Editing a nanobody against a fungal Kp4 domain protein

A tryptophan, presenting its broad indole ring from one of the target's strands, was the most distinctive residue of the binding site. The target was a killer toxin Kp4 domain-containing protein from Aspergillaceae, possibly just one domain of it, and the binder was a nanobody of 115 residues. All structures and binding effects here, however believable, were computed and not measured.

Target sequence: MKSIAFLLLAVPLSLADNCRPNIQYCGYNLLKRGNYYAQINDALRDANQPTDETHVDQGLFWCTGGANGEITFISFCQSGCHDGGTGRSDWCN

Starting nanobody: QVQLQESGGGLVQAGGSLRLSCAVSGIIIGNVNLYWYRQAPGKQRELVAIIVSNGRTIYADSAKGRFTISRDNTKNTVYLQMDNLKPEDTAVYYCNAMRGPDDYWGQGTQVTVSS

Here is the predicted structure of the unmutated complex.
Amino acid sequence: MKSIAFLLLAVPLSLADNCRPNIQYCGYNLLKRGNYYAQINDALRDANQPTDETHVDQGLFWCTGGANGEITFISFCQSGCHDGGTGRSDWCN
Amino acid sequence: QVQLQESGGGLVQAGGSLRLSCAVSGIIIGNVNLYWYRQAPGKQRELVAIIVSNGRTIYADSAKGRFTISRDNTKNTVYLQMDNLKPEDTAVYYCNAMRGPDDYWGQGTQVTVSS
Repeated sequence: MKSIAFLLLAVPLSLADNCRPNIQYCGYNLLKRGNYYAQINDALRDANQPTDETHVDQGLFWCTGGANGEITFISFCQSGCHDGGTGRSDWCN
Repeated sequence: QVQLQESGGGLVQAGGSLRLSCAVSGIIIGNVNLYWYRQAPGKQRELVAIIVSNGRTIYADSAKGRFTISRDNTKNTVYLQMDNLKPEDTAVYYCNAMRGPDDYWGQGTQVTVSS
């Protein structure tokens, strides 16, 4: 039970989990940001899209926010999804 | 150069309807995703509806069942039909287009819903 110095810094983990509201994300950027695999699969299925690795990574998703950083599928980027950089939306090529 | 011009806002009683228009120039609306946002006083801007370039539509929970986004490609214009309006729908409504790194906004149109 070594406890101390630990955990007082646990705060960073909660910030890494949620997308920023009103930003569009490539699926691969959501996966880097947090535990989005299940949400991405749900969003793809809700939109009648394949859930293979390419559609997961190269899909474009809108961050609606909410308590769990909810997302909605926008489109699949057939020519790849471009990382727009920190604080900016991603887009389809 | 790209310009977006919203119109159709105004004062309406609760339960009423309004149709917002967004006239777009400088891009072909069938080639981009188009968005309606709104911002009430003292609140963050929030998404209302999206029409994807392929015609698919997406709605925020607050808009589902009451609002309809549509477009007329021959007029290069996007619409937001708002029915069964409520006082909480009072906001400035913005049209937005995103094309690659470019993010274009209109000036906004005020919608005020009285109780």

Residues are numbered sequentially along each chain, not by an antibody scheme. That tryptophan was Trp62, and the target's strands also supplied Asn22, Gln24, Phe73 and Ile74, while a loop carried Arg88, Ser89 and Trp91. The starting nanobody met the strands with its framework, CDR1 and CDR2, and the loop with CDR3. Each round made one edit to the working design, the best so far, and was judged against it.

Round 1. The edit p.Pro101Ile, in CDR3, was predicted to be damaging. Proline had rested against target Trp91, whereas the isoleucine variant could not be placed reliably on the target. Isoleucine is also nonpolar, but it lacks the ring that restrains the backbone, which may have helped shape this loop.

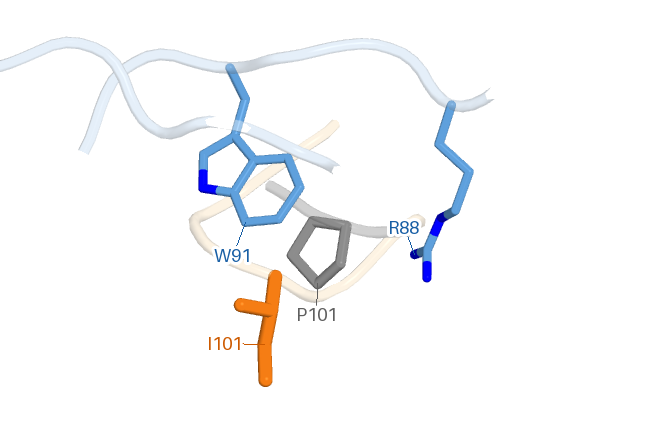
The edit p.Pro101Ile near target Arg88 and Trp91, with the old side chain gray, the new one orange and target residues blue. Throughout, dashed lines are the polar contacts of just the one model drawn; the text goes by what most predictions agree on, which may be fewer bonds.

Round 2. The calculation disfavored p.Gly100Leu, one step back along CDR3. Glycine had only grazed target Trp91, and with leucine no dependable arrangement emerged. There may have been no room for a side chain, or the loop may have needed backbone angles that glycine adopts most easily.

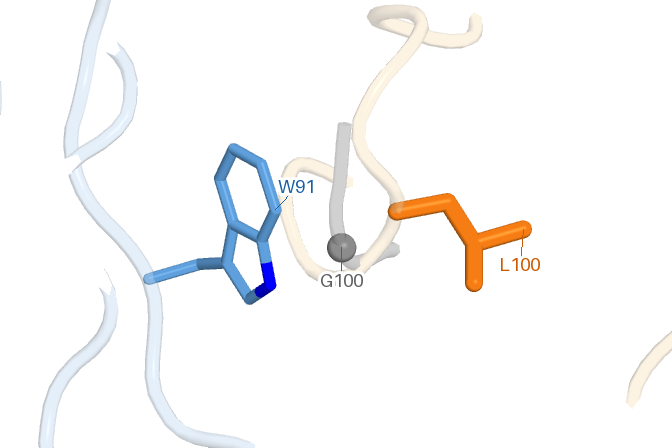
The edit p.Gly100Leu beside target Trp91.

Round 3. In the same loop, p.Met98Trp was predicted to be tolerated, with no clear gain or loss. Methionine had lain against target Ser89, and tryptophan kept that contact while also reaching Trp91. The position apparently had room for a large ring, but the wider contact brought no benefit, so methionine stayed.

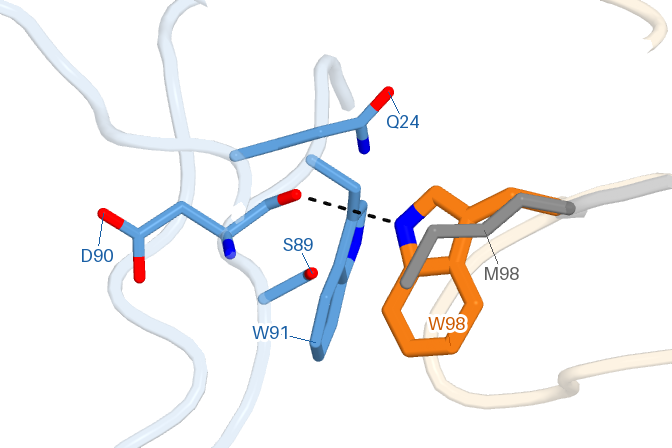
The edit p.Met98Trp among target Gln24, Ser89, Asp90 and Trp91.

Round 4. The CDR2 edit p.Ile50Met was disfavored by the calculation. Isoleucine had pressed against target Trp62, a natural pairing of an aliphatic group with an aromatic ring. The methionine variant gave no trustworthy model of the complex, and its longer, more flexible chain may have supported the ring less well.

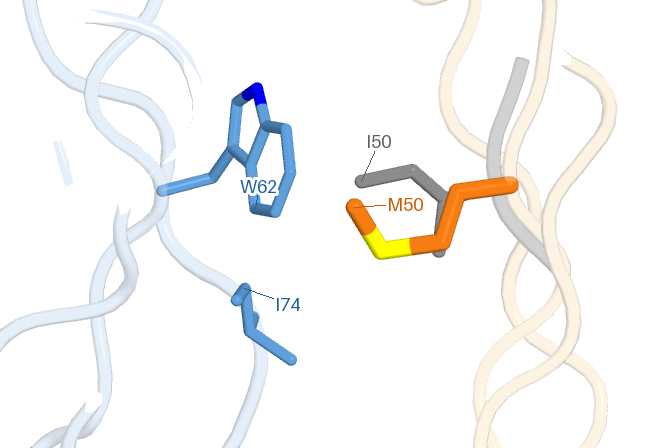
The edit p.Ile50Met near target Trp62 and Ile74.

Round 5. At the same position, p.Ile50Leu was predicted to be damaging. Isoleucine's contact with target Trp62 gave way to an uncertain placement, although leucine has the same size and similar hydrophobicity. Both replacements lacked isoleucine's branch at the beta carbon, suggesting that shape mattered here as well as nonpolar character.

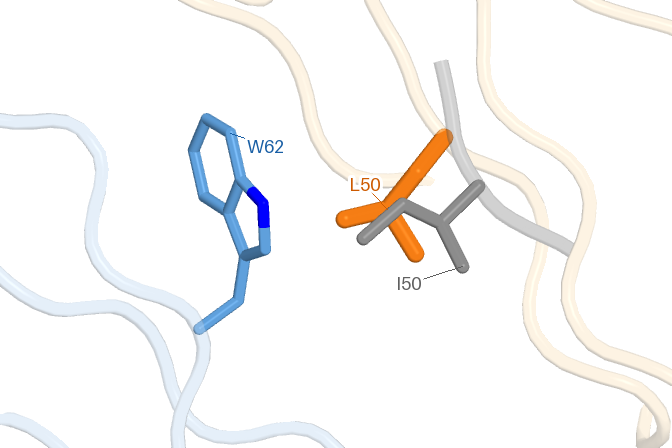
The edit p.Ile50Leu beside target Trp62.

Round 6. Further along CDR2, p.Ile58Thr was disfavored by the calculation. The binder's isoleucine had nestled against target Ile74, and the threonine variant found no convincing fit. Threonine keeps the beta branch but is smaller and carries a hydroxyl, so it probably covered this nonpolar neighbor less effectively.

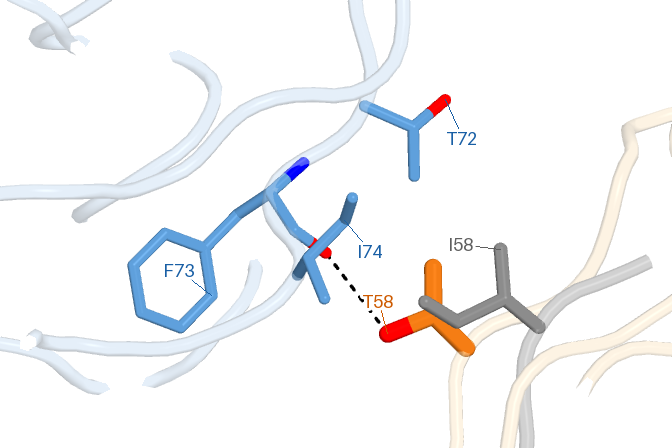
The edit p.Ile58Thr near target Thr72, Phe73 and Ile74.

Round 7. The prediction for p.Arg56Leu, in CDR2, was that it would be damaging. Arginine had hydrogen-bonded to the backbone of target Phe73 and Ile74 while leaning on Phe73. Leucine offers nonpolar surface but no side-chain donors, a likely reason why the modelled complex became unreliable.

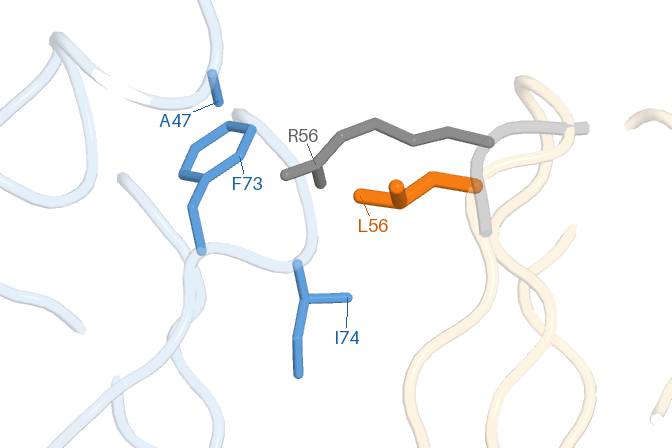
The edit p.Arg56Leu near target Ala47, Phe73 and Ile74.

Round 8. The calculation disfavored p.Ile58Asp. The CDR2 isoleucine's contact with target Ile74 was replaced by no well-defined binding mode, and a carboxylate is costly to strip of water beside a hydrocarbon side chain. Together with the threonine result, this suggested that position 58 needed nonpolar bulk.

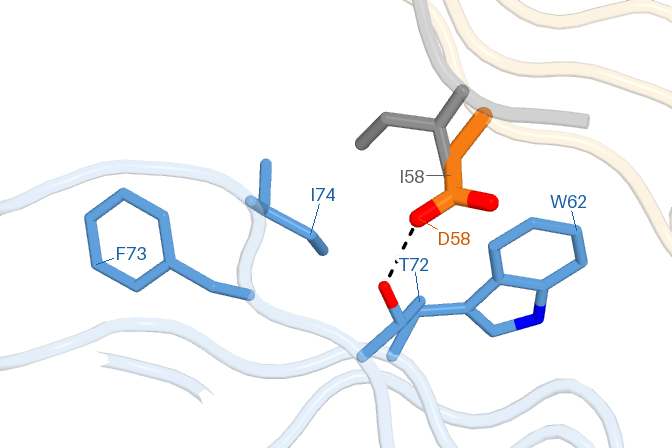
The edit p.Ile58Asp among target Trp62, Thr72, Phe73 and Ile74.

Round 9. Back in CDR3, p.Pro101Leu was predicted to be damaging. Proline had met target Trp91, but the leucine variant's position on the target remained unresolved. Neither aliphatic replacement had matched proline, consistent with a role for its compact ring or backbone restraint.

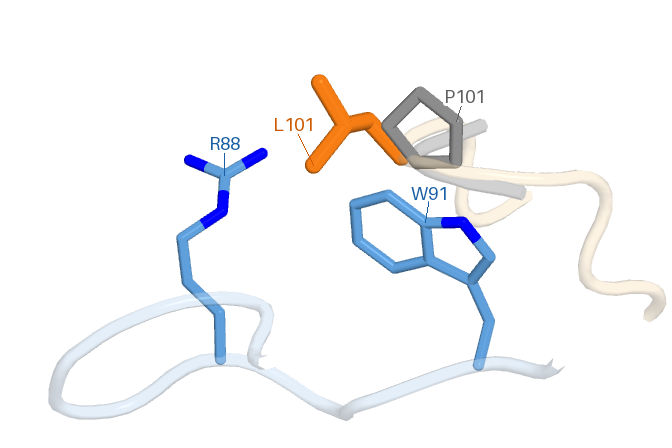
The edit p.Pro101Leu near target Arg88 and Trp91.

Round 10. The CDR1 edit p.Tyr35Asn was predicted to be advantageous. Tyrosine had both hydrogen-bonded to target Gln24 and lain against it, whereas asparagine only brushed it. Meanwhile, the binder's framework Leu47 gained contact with target Asn22. Removing the bulky ring may have let the surfaces settle together differently, outweighing the lost local contact. This variant became the working design.

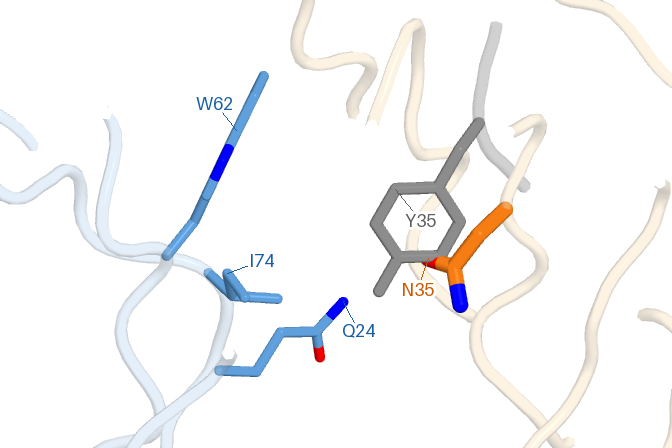
The edit p.Tyr35Asn near target Gln24, Trp62 and Ile74.

Round 11. The edit p.Asn35Arg was strongly disfavored by the calculation. Asparagine had made slight contact with target Gln24, and arginine yielded no credible complex. A long, charged side chain may have been hard to accommodate where a short, neutral one had served.

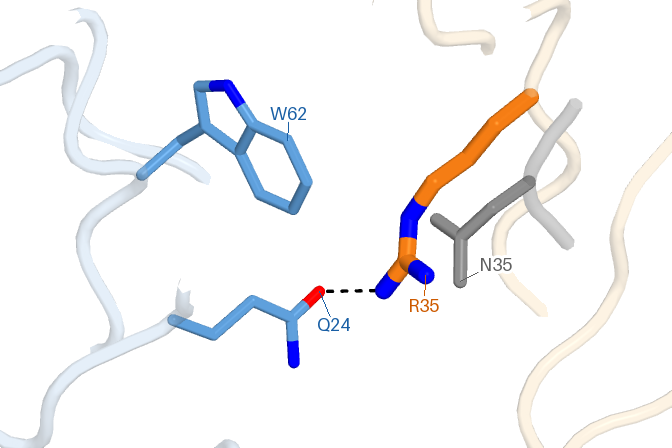
The edit p.Asn35Arg near target Gln24 and Trp62.

Round 12. At that same CDR1 position, p.Asn35Ser was predicted to be damaging. The light touch of asparagine on target Gln24 gave way to a doubtful placement. Being small and polar was evidently not enough, perhaps because serine lacks the reach of asparagine's amide.

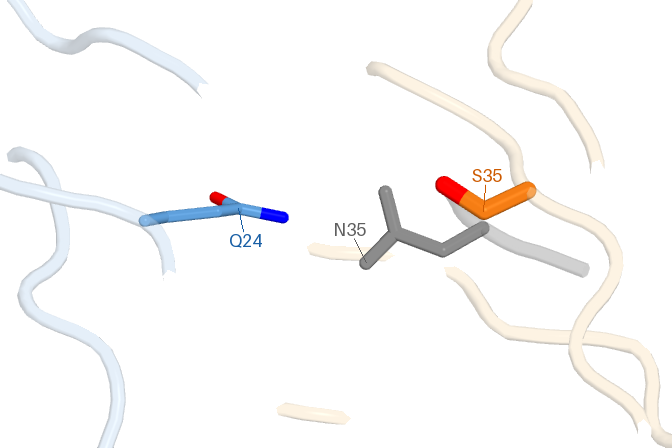
The edit p.Asn35Ser beside target Gln24.

Round 13. In CDR2, p.Arg56Ile was predicted to be severely damaging. Arginine had retained its hydrogen bonds to the backbone of target Phe73 and Ile74, while the isoleucine variant could not be positioned with any assurance. As with leucine, the probable cause was the loss of a long donor able to reach backbone carbonyls.

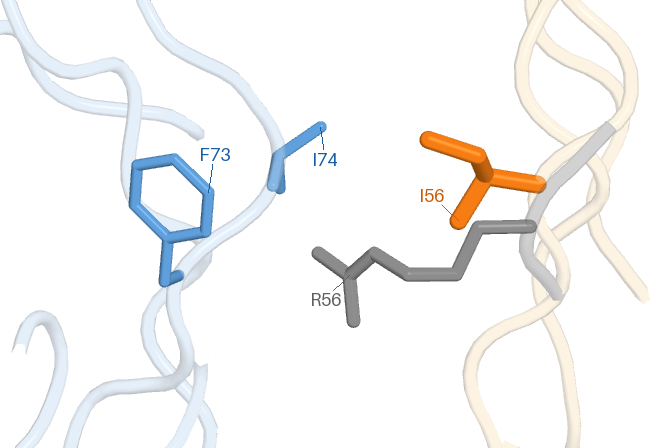
The edit p.Arg56Ile beside target Phe73 and Ile74.

Round 14. The calculation strongly disfavored p.Asn33Ser, in CDR1. Asparagine had merely skimmed target Leu60, Ile74 and Ser75, yet shortening it to serine left no reliable model of binding. Such faint contacts did not explain so large an effect.

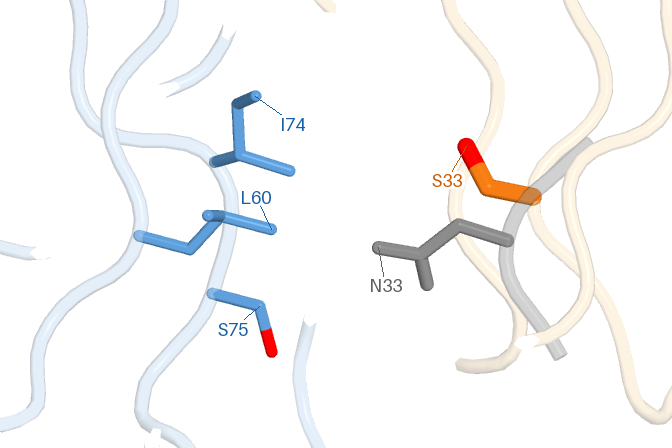
The edit p.Asn33Ser near target Leu60, Ile74 and Ser75.

Round 15. Also in CDR1, p.Asn35Ile was predicted to be damaging. Asparagine had sat at the edge of target Gln24, and the isoleucine variant had no secure fit. Asparagine had now outperformed tyrosine, arginine, serine and isoleucine, suggesting that a compact, neutral amide suited the space beside the target's own amide.

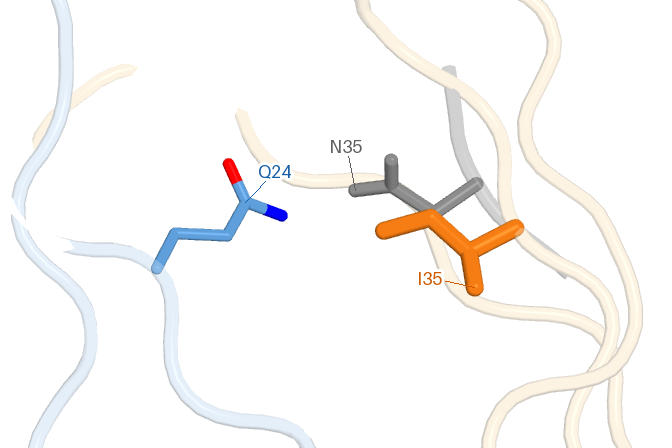
The edit p.Asn35Ile beside target Gln24.

Round 16. The CDR2 edit p.Tyr59Ser was disfavored by the calculation. Tyrosine had made only marginal contact with target Trp62, and with serine the binding arrangement was uncertain. That contact offered little explanation, though the ring may have supported the nanobody's own structure.

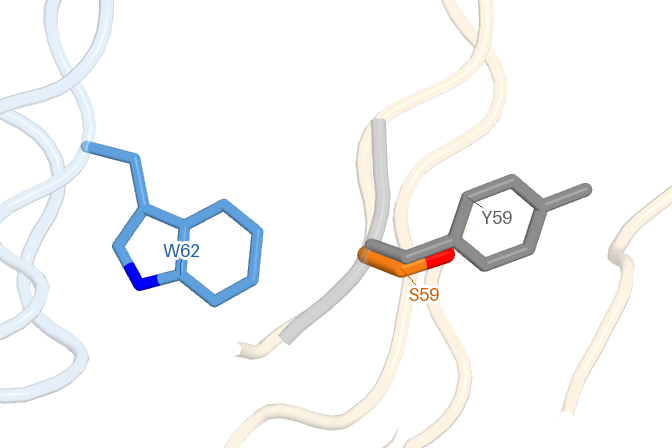
The edit p.Tyr59Ser near target Trp62.

Round 17. In CDR3, p.Asp103Phe was predicted to be damaging. Aspartate had lain just within reach of target Arg88, whereas phenylalanine produced no dependable complex. Opposite charges attract even without close contact, so removing the carboxylate may have cost more than the light touch implied.

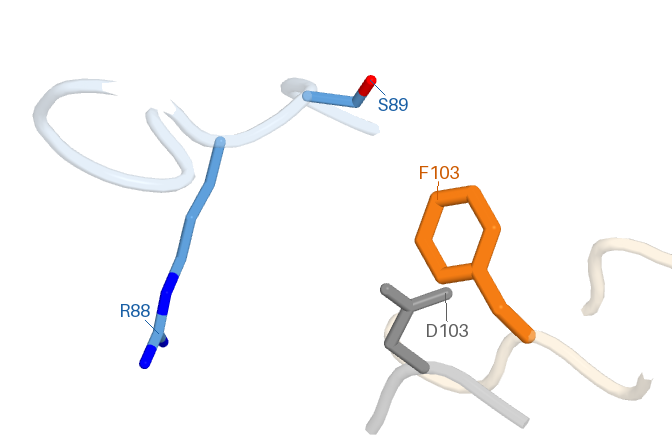
The edit p.Asp103Phe near target Arg88 and Ser89.

Round 18. The CDR3 edit p.Met98Leu was predicted to be highly advantageous. In the working design, methionine had contacted target Ser89 and Trp91. Leucine lay against Gln24 and Ser89 instead, and the binder's Pro101 lost its packing with Trp91. Since the larger tryptophan had earlier made no difference, leucine's compact, branched shape may have fitted better between the target's strand and loop. The edit was carried forward.

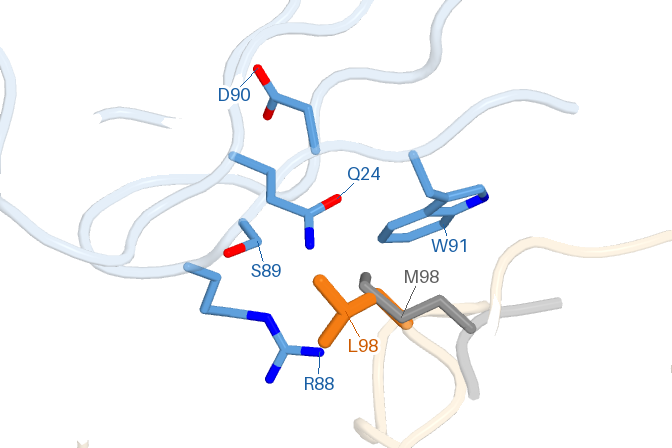
The edit p.Met98Leu among target Gln24, Arg88, Ser89, Asp90 and Trp91.

Round 19. The neighboring edit p.Arg99Gly was favored by the calculation. Arginine had scarcely touched target Trp91, and glycine lightly met both Trp91 and Cys92. Elsewhere, the binder's Tyr37 gained a hydrogen bond to the backbone of target Asn22, while its Asn33 lost one to target Ser75. Glycine may have let CDR3 relax, or removed a positive charge from the loop facing target Arg88. This edit was also kept.

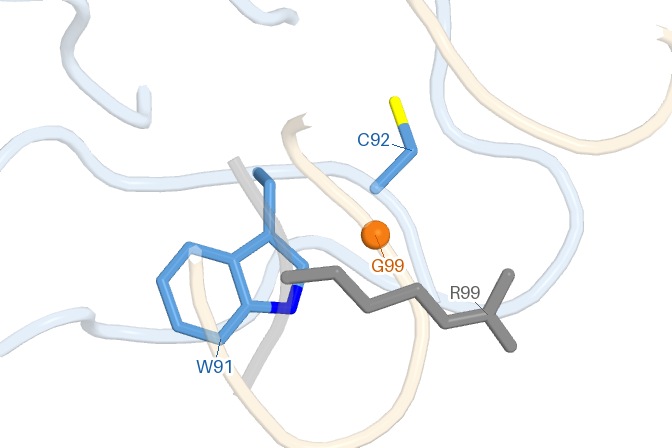
The edit p.Arg99Gly near target Trp91 and Cys92.

The best design overall was therefore p.Tyr35Asn + p.Met98Leu + p.Arg99Gly. The calculation strongly favored it over the starting nanobody, although its modelled interface was only moderately certain.

Final nanobody: QVQLQESGGGLVQAGGSLRLSCAVSGIIIGNVNLNWYRQAPGKQRELVAIIVSNGRTIYADSAKGRFTISRDNTKNTVYLQMDNLKPEDTAVYYCNALGGPDDYWGQGTQVTVSS

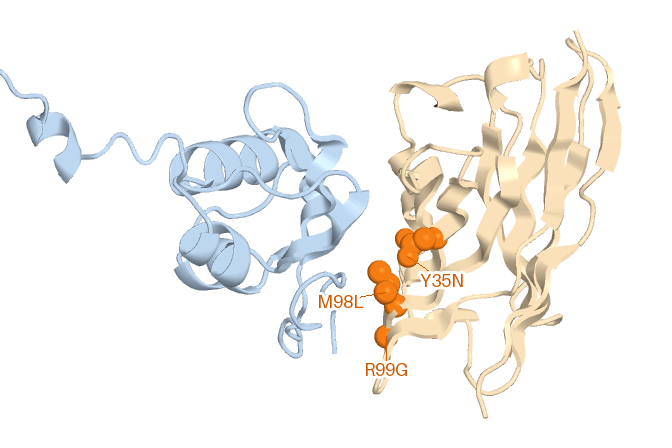
The whole final complex, with the target pale blue, the binder pale orange and the side chains that differ from the start as orange spheres.

On the target's strands, the predictions favored a nonpolar core bordered by hydrogen bonds. In the final model, binder Ile50 and Ile58 both covered target Trp62 and Ile74, with Leu47 and Ala60 also meeting Trp62. Binder Arg56 bonded to the backbone of target Phe73 and Ile74, and binder Asn35 now bonded to target Gln24. The framework residues Tyr37 and Leu47 made hydrogen bonds with target Asn22, though no edit tested them.

At the target's loop, the predictions favored a compact hydrophobic group and acidic partners. Binder Leu98 ended up against target Ser89 and Trp91, the backbone of binder Gly100 hydrogen-bonded to Trp91, and binder Asp102 and Asp103 formed salt bridges with target Arg88.

By these predictions, this target wanted isoleucine at binder positions 50 and 58, a long hydrogen-bond donor at 56, a short amide at 35, leucine at 98, glycine at 99 and 100, and a negative charge at 103. Asn33, Tyr59 and Pro101 were also worth retaining, for less certain reasons. The changes to avoid were polar groups at 58, even similar nonpolar substitutes at 50, aliphatic residues at 56, 100 or 101, an aromatic ring at 103, and a long, charged side chain at 35.